# A nanobody against a P-II family nitrogen regulator

How does a binder grip a surface that is part acid and part grease? This site on a P-II family nitrogen regulator from Mycoplasmatota is helical, with aspartates and glutamates lying among valine, isoleucine and tyrosine side chains. Three nanobody loops, CDR1 to CDR3, must accommodate both kinds of chemistry. All structures and binding outcomes here are computed, not measured.

Target sequence: MVNLVIVLNKQEYLDDILTVLVENNVKGATIIDSQGMGSAIVSGDYRNIPLFGSLRNIIHDKHPYSKTIFTVVKEEIVEDLIKAIKDIFPEKKPGIGFMFTMPVNNIYLLDK

Starting nanobody: EVQLVESGGGLVQAGGSLRLSCVASGITSPSLRMAWYRQPPGNERDWVATINLFGTRYADSVKGRFTVSRDNAKNTLYLQMNSLEPEDTATYYCWDQKNKIWGQGTLVTVSS

This is the structural model for those sequences.
Amino acid sequence: MVNLVIVLNKQEYLDDILTVLVENNVKGATIIDSQGMGSAIVSGDYRNIPLFGSLRNIIHDKHPYSKTIFTVVKEEIVEDLIKAIKDIFPEKKPGIGFMFTMPVNNIYLLDK
Amino acid sequence: EVQLVESGGGLVQAGGSLRLSCVASGITSPSLRMAWYRQPPGNERDWVATINLFGTRYADSVKGRFTVSRDNAKNTLYLQMNSLEPEDTATYYCWDQKNKIWGQGTLVTVSS
Repeated sequence: MVNLVIVLNKQEYLDDILTVLVENNVKGATIIDSQGMGSAIVSGDYRNIPLFGSLRNIIHDKHPYSKTIFTVVKEEIVEDLIKAIKDIFPEKKPGIGFMFTMPVNNIYLLDK
Repeated sequence: EVQLVESGGGLVQAGGSLRLSCVASGITSPSLRMAWYRQPPGNERDWVATINLFGTRYADSVKGRFTVSRDNAKNTLYLQMNSLEPEDTATYYCWDQKNKIWGQGTLVTVSS
């Protein structure tokens, strides 16, 4: 089992991602409101922070809030699922987000 | 085999309206992910609108003028196009995103 984590900066695509999960028989996912470092810098008063290359790129980012979605899936479907999620985006646009996987050792249901 | 057939295209004056239909055949259930694209003369296909399980999304150029809907009992996707402009002149295609199937297209010509 793996945990697929999706950090989505362009929230208009949330419904597309959830539709792909349903199509692939994913039984559930957790969606949380999240904020990236770039959004925190822009919304705060960070005028005293030196602007180096990586910080300059972060300040240029105009995505104040994100959704972070995670779902535990079988390893055998995860690559097909990632491909289906990537196919949502018919044009390469900057700032969509990213995905990663983590191994899951055990799952304990709270109703059992 | 899945086939998509568009209809409802034609010649219309600027400010007018058209309703396009896309009938799907060879499927046992409606696709959860459908879209409309258009190809202006001499150009590549551009995304127009997407419908998924939870809602719809539109290209900025058509927001407020175009509405996508579907009738699952008829396996039919619709595109209602209002306030048409000469820039809307194109061949319109429906797209099944899951099965990666294009329709044959229907020509819409908007005269000034």

Numbering is sequential along each chain and follows no antibody scheme. Every substitution is in the binder, and each variant is compared with the parent sequence, the best design up to that point.

## CDR2 and its neighbours

What is the expected affinity change for L53S?

Prediction: A decrease. The parent's L53, in CDR2, rests against target T19 and V22 and makes a backbone hydrogen bond to T19. The variant has no reliable binding geometry. Serine keeps the backbone groups, so the loss of leucine's nonpolar bulk is the likely cause.

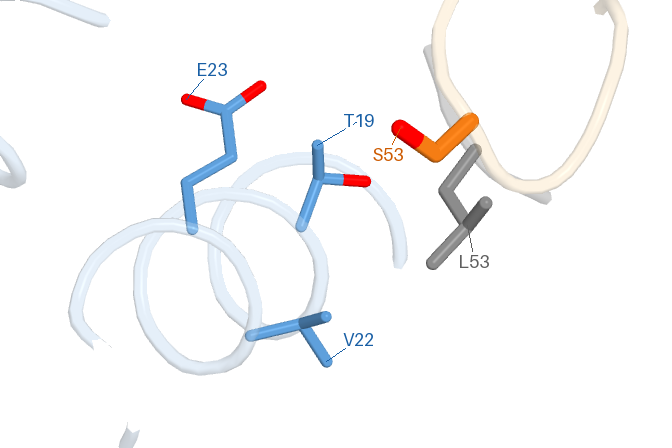
L53S beside target T19, V22 and E23, with the old side chain gray, the new one orange and target residues blue. Each close-up shows one of several predicted models, with close polar atoms joined by dashes; the text follows the consensus of the predictions, so the two can differ.

Does F54N make the binder stick better or worse?

Prediction: Worse. F54 lies against target D15 and L18, and with asparagine the model cannot settle on a complex. A small neutral amide probably gives up the ring's contact area without offering enough in return.

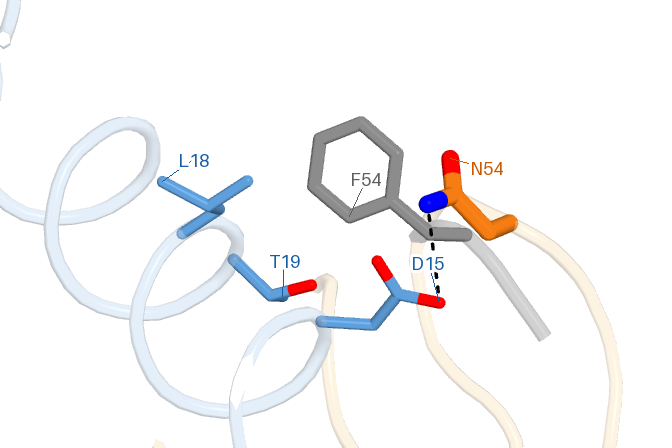
F54N with target D15, L18 and T19.

Is L32Y/N52H an upgrade or a downgrade?

Prediction: A downgrade. L32 in CDR1 touches target T19 and E23, while N52 in CDR2 sits against target D15 and T19 and hydrogen-bonds to D16. The variant cannot be placed with confidence. Either new ring might crowd the helix, but their effects cannot be separated.

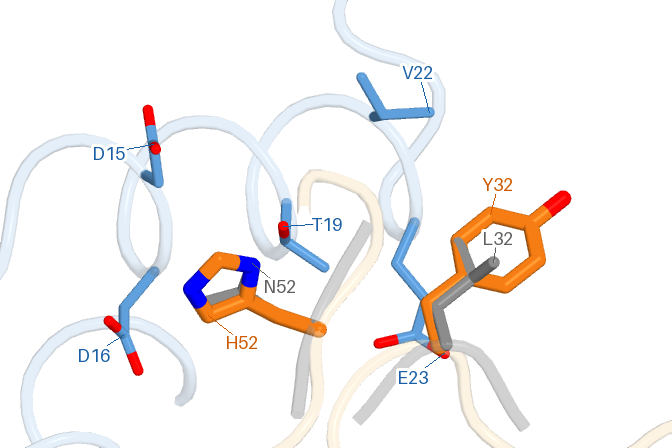
L32Y/N52H with target D15, D16, T19, V22 and E23.

How does F54K/K100R bind compared with the parent sequence?

Prediction: More tightly. K54 gives up phenylalanine's contact with target L18 but forms a salt bridge with D15. In CDR3, R100 keeps lysine's salt bridge to target D87 and also leans on K83.

CDR1 adjusts too. Binder L32 trades target T19 for V22 and a backbone hydrogen bond to E23, while binder R33 leaves target T19 and V20 for D16. Better pairing with the acids plausibly explains the gain, though neither substitution can be credited alone. Both are carried forward.

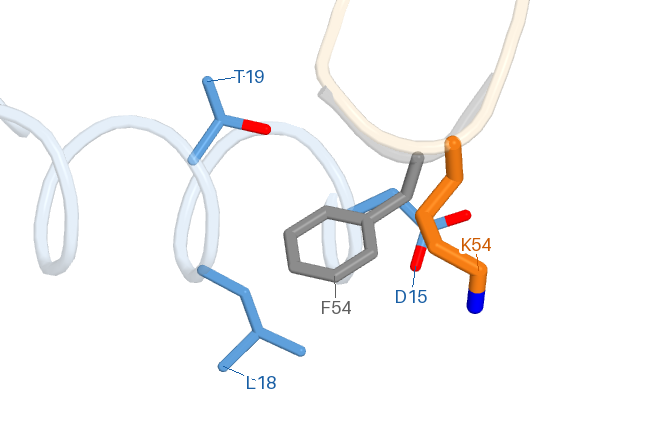
F54K with target D15, L18 and T19.

## Charges across the three loops

Is N99R harmful or helpful?

Prediction: Very harmful, apparently. N99 in CDR3 has no consistent partner on the target, yet arginine here leaves the docking uncertain. The contacts do not explain this, but an acidic target evidently does not reward every added positive charge.

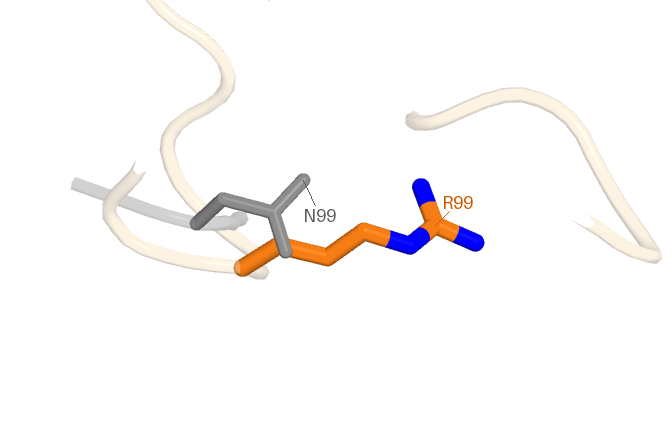
N99R, with no target residue near enough to draw.

With S31D/R33Y, would the complex be more or less stable?

Prediction: Much less stable. In CDR1, S31 grazes target E23, and R33 lies against target D16 and I88, forming a salt bridge with D16. No dependable complex emerges for the variant. It removes a charge pair and puts an acid near another acid, and either could contribute.

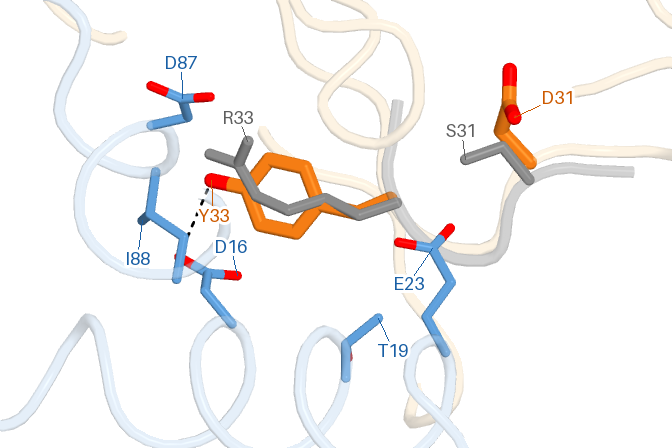
S31D/R33Y with target D16, T19, E23, D87 and I88.

What affinity change is expected for R33F/R57Y?

Prediction: A large decrease. Both arginines form salt bridges with target D16. R57, in CDR2, also rests on target E12 and Y13 and hydrogen-bonds to the E12 backbone. The variant finds no convincing fit, probably because two neutral rings leave D16 without its positive partners.

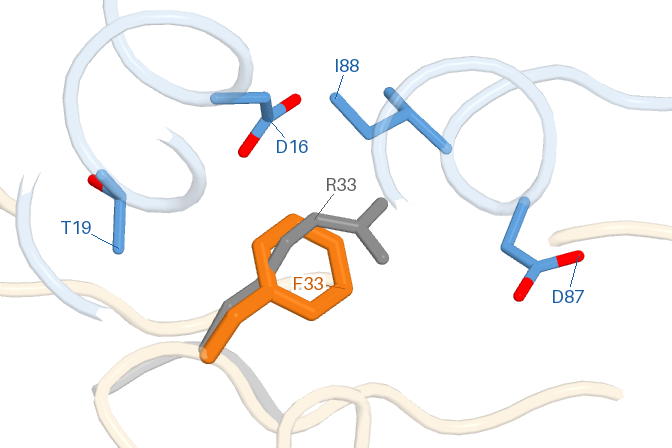
R33F, overlaid on the parent's pose, with target D16, T19, D87 and I88.

## The CDR1 edge

Does P30M make the binder stick better or worse?

Prediction: Better. Proline and methionine both merely brush target E23, and binder L32 loses its contact with target V22, so the contacts do not account for the gain. Replacing proline may free the loop's backbone. M30 joins the parent sequence.

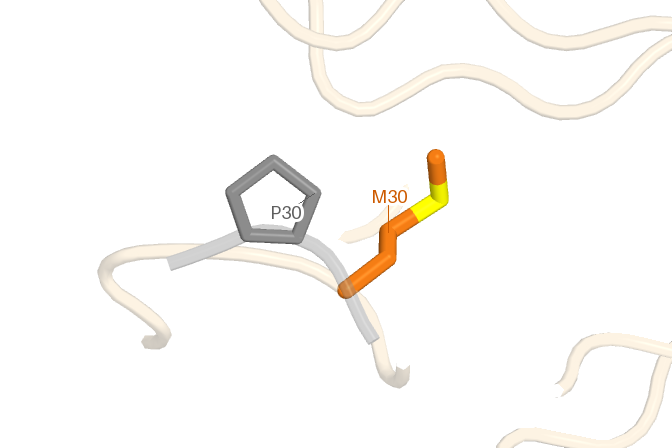
P30M, with no target residue near enough to draw.

Should S31A count as an upgrade or a downgrade?

Prediction: A downgrade. In the current parent, S31 hydrogen-bonds to target E23. Alanine lacks the hydroxyl and only skims that residue. Binder L32 regains target V22 and binder K98 gains a salt bridge to target E23, but these apparently do not make up for the lost bond.

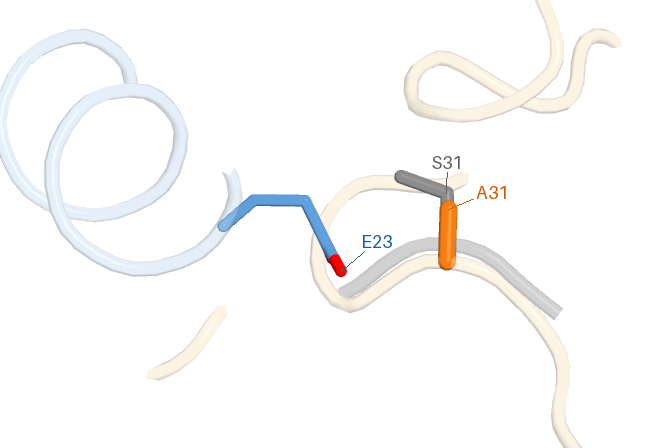
S31A beside target E23.

How does R33N/L53M bind relative to the parent sequence?

Prediction: Far more weakly. N33 hydrogen-bonds to the backbone of target D16 and touches T19, but arginine's salt bridge and its contact with target I88 are gone. M53 keeps leucine's contacts and adds target L18. Elsewhere, binder L32 picks up target T19 and binder Q97 loses target V20. With position 53 largely undisturbed, R33N is the likelier cause, although it is not isolated here.

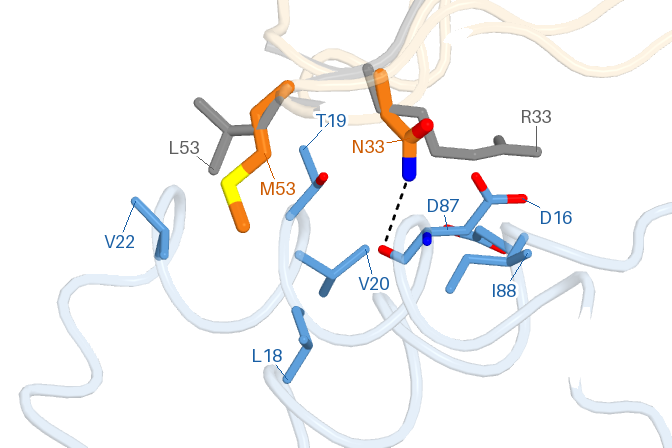
R33N/L53M with target D16, L18, T19, V20, V22, D87 and I88.

## Around target D16 and D87

Is R57W helpful or harmful?

Prediction: Very harmful, apparently. Tryptophan offers a broad surface that might lie against target E12 and Y13, but it cannot replace arginine's salt bridge to D16. The variant's placement on the target becomes uncertain, suggesting that bulk is not enough here.

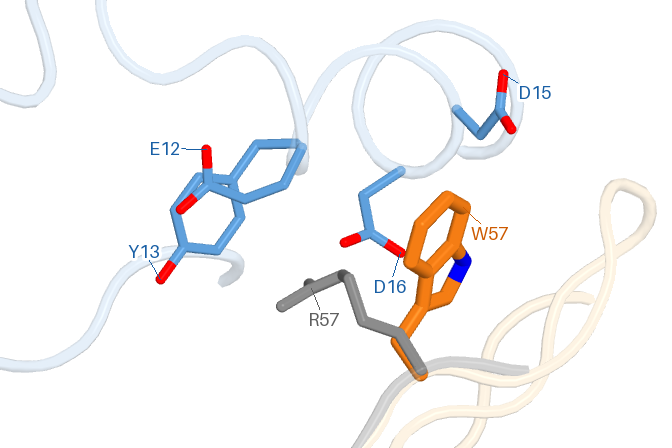
R57W, overlaid on the parent's pose, with target E12, Y13, D15 and D16.

Would R33Y alone make the complex more or less stable?

Prediction: Less stable. Tyrosine still rests against target D16 and I88, but the salt bridge disappears, and binder R57 loses its hydrogen bond to the backbone of target E12. Because the packing partners survive, the result points to the value of arginine's charge.

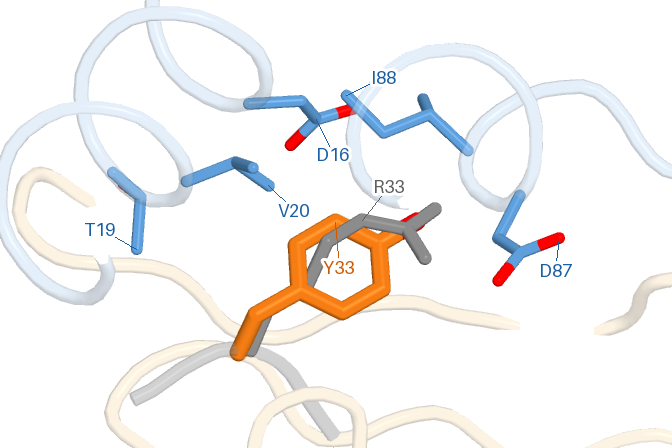
R33Y with target D16, T19, V20, D87 and I88.

What is the expected effect of R100D on affinity?

Prediction: A large decrease. R100 pairs with target D87, and the aspartate variant has no trustworthy docked structure. Reversing the charge presumably turns attraction into repulsion.

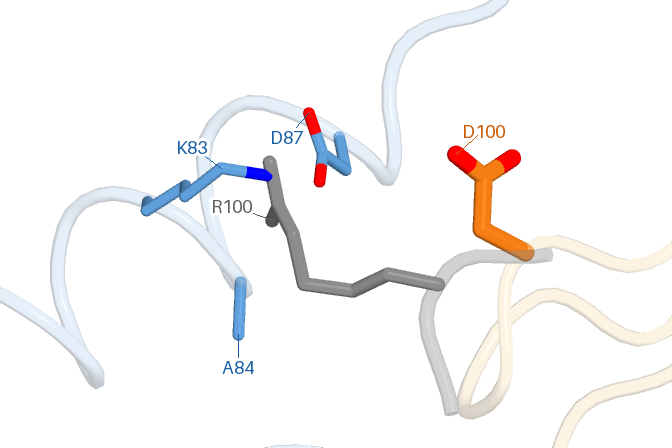
R100D with target K83, A84 and D87.

## The CDR3 and CDR2 flanks

Does the binder stick better or worse with Q97H?

Prediction: Better. Q97 in CDR3 touches target V20 and hydrogen-bonds to the backbone of A84. Histidine preserves both interactions and also meets target D87 and I88. Its flat, polar ring seems to fill more of this mixed surface while still supplying the hydrogen bond. H97 is carried forward.

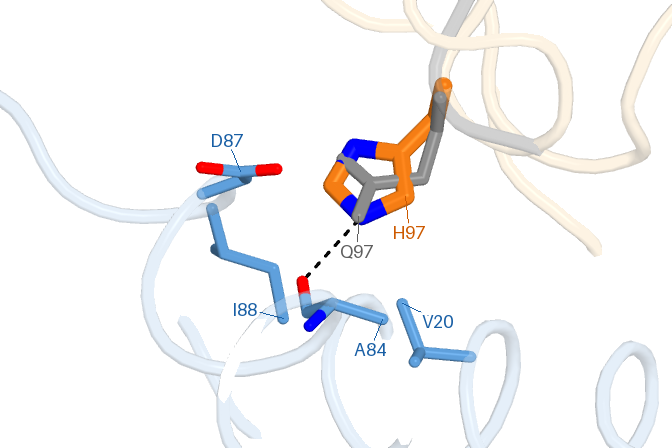
Q97H with target V20, A84, D87 and I88.

Is R57Y alone an upgrade or a downgrade?

Prediction: A large downgrade. Tyrosine touches and hydrogen-bonds to target D15, abandoning arginine's contacts with E12, Y13 and D16. A neutral hydrogen bond appears to be a poor exchange for that network.

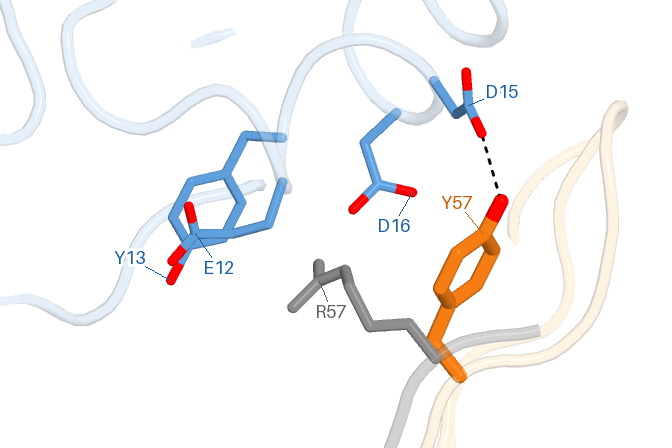
R57Y with target E12, Y13, D15 and D16.

How does R57T bind compared with the parent sequence?

Prediction: Far more weakly. Threonine keeps no lasting contact with the target, and the binder shifts position. Since large rings and a small polar residue all fare badly here, the position probably needs arginine's combination of reach, charge and hydrogen bonding.

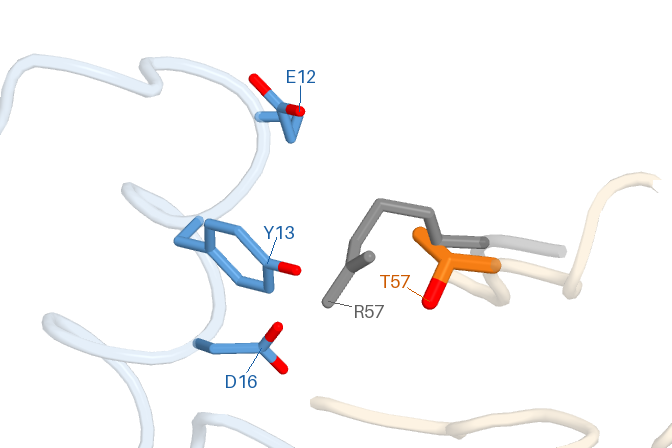
R57T with target E12, Y13 and D16.

Is T50K/K98R harmful or helpful?

Prediction: Very harmful, apparently. T50 in CDR2 only grazes target D16, while K98 in CDR3 lies against target E23 and hydrogen-bonds to its backbone. The variant yields no well-defined complex. Lysine might crowd the arginines already around target D16, or R98 might fit poorly at E23, but the pair does not distinguish these explanations.

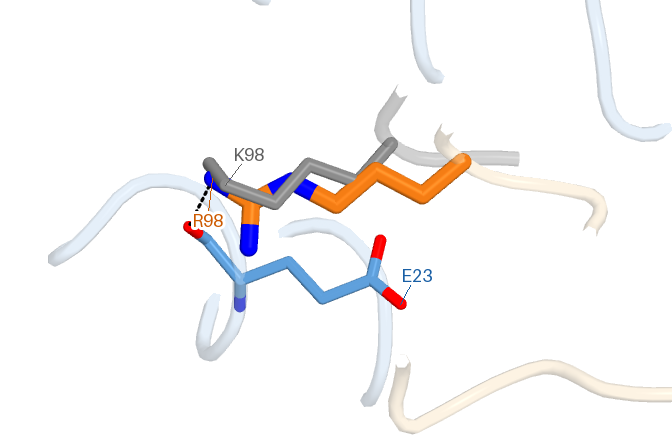
K98R beside target E23.

## The whole interface

The best design carries P30M/F54K/Q97H/K100R. It is predicted to bind far better than the starting nanobody, with a confidently modelled interface.

Final sequence: EVQLVESGGGLVQAGGSLRLSCVASGITSMSLRMAWYRQPPGNERDWVATINLKGTRYADSVKGRFTVSRDNAKNTLYLQMNSLEPEDTATYYCWDHKNRIWGQGTLVTVSS

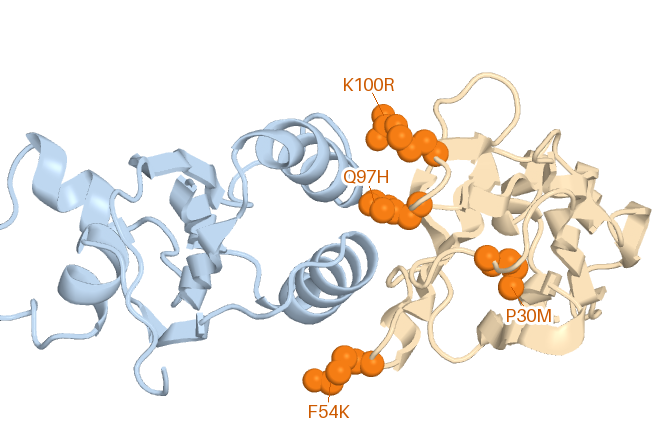
The final complex, with the target pale blue, the binder pale orange and side chains that differ from the start as orange spheres.

The predictions favor positive charges placed where they reach particular acids: binder R33 and R57 at target D16, and binder R100 at target D87. Binder K54 sits against target D15, although its salt bridge is absent from the final model.

Between these charges, the models favor a nonpolar leucine at 53 against target T19 and V22, and a histidine at 97 that covers target V20 and I88 while bonding to the A84 backbone. Binder N52 supplies a hydrogen bond to target D16. Target E23 is held by the hydroxyl of binder S31, the backbone of L32 and the contact from K98. Methionine is preferred to proline at 30, for reasons the contacts leave open.

The predictions argue against neutral replacements at 33 or 57, an acid at 100, small polar residues at 53 or 54, and removing the hydroxyl at 31. They also discourage adding positive charge, as at 99, merely because the target is acidic.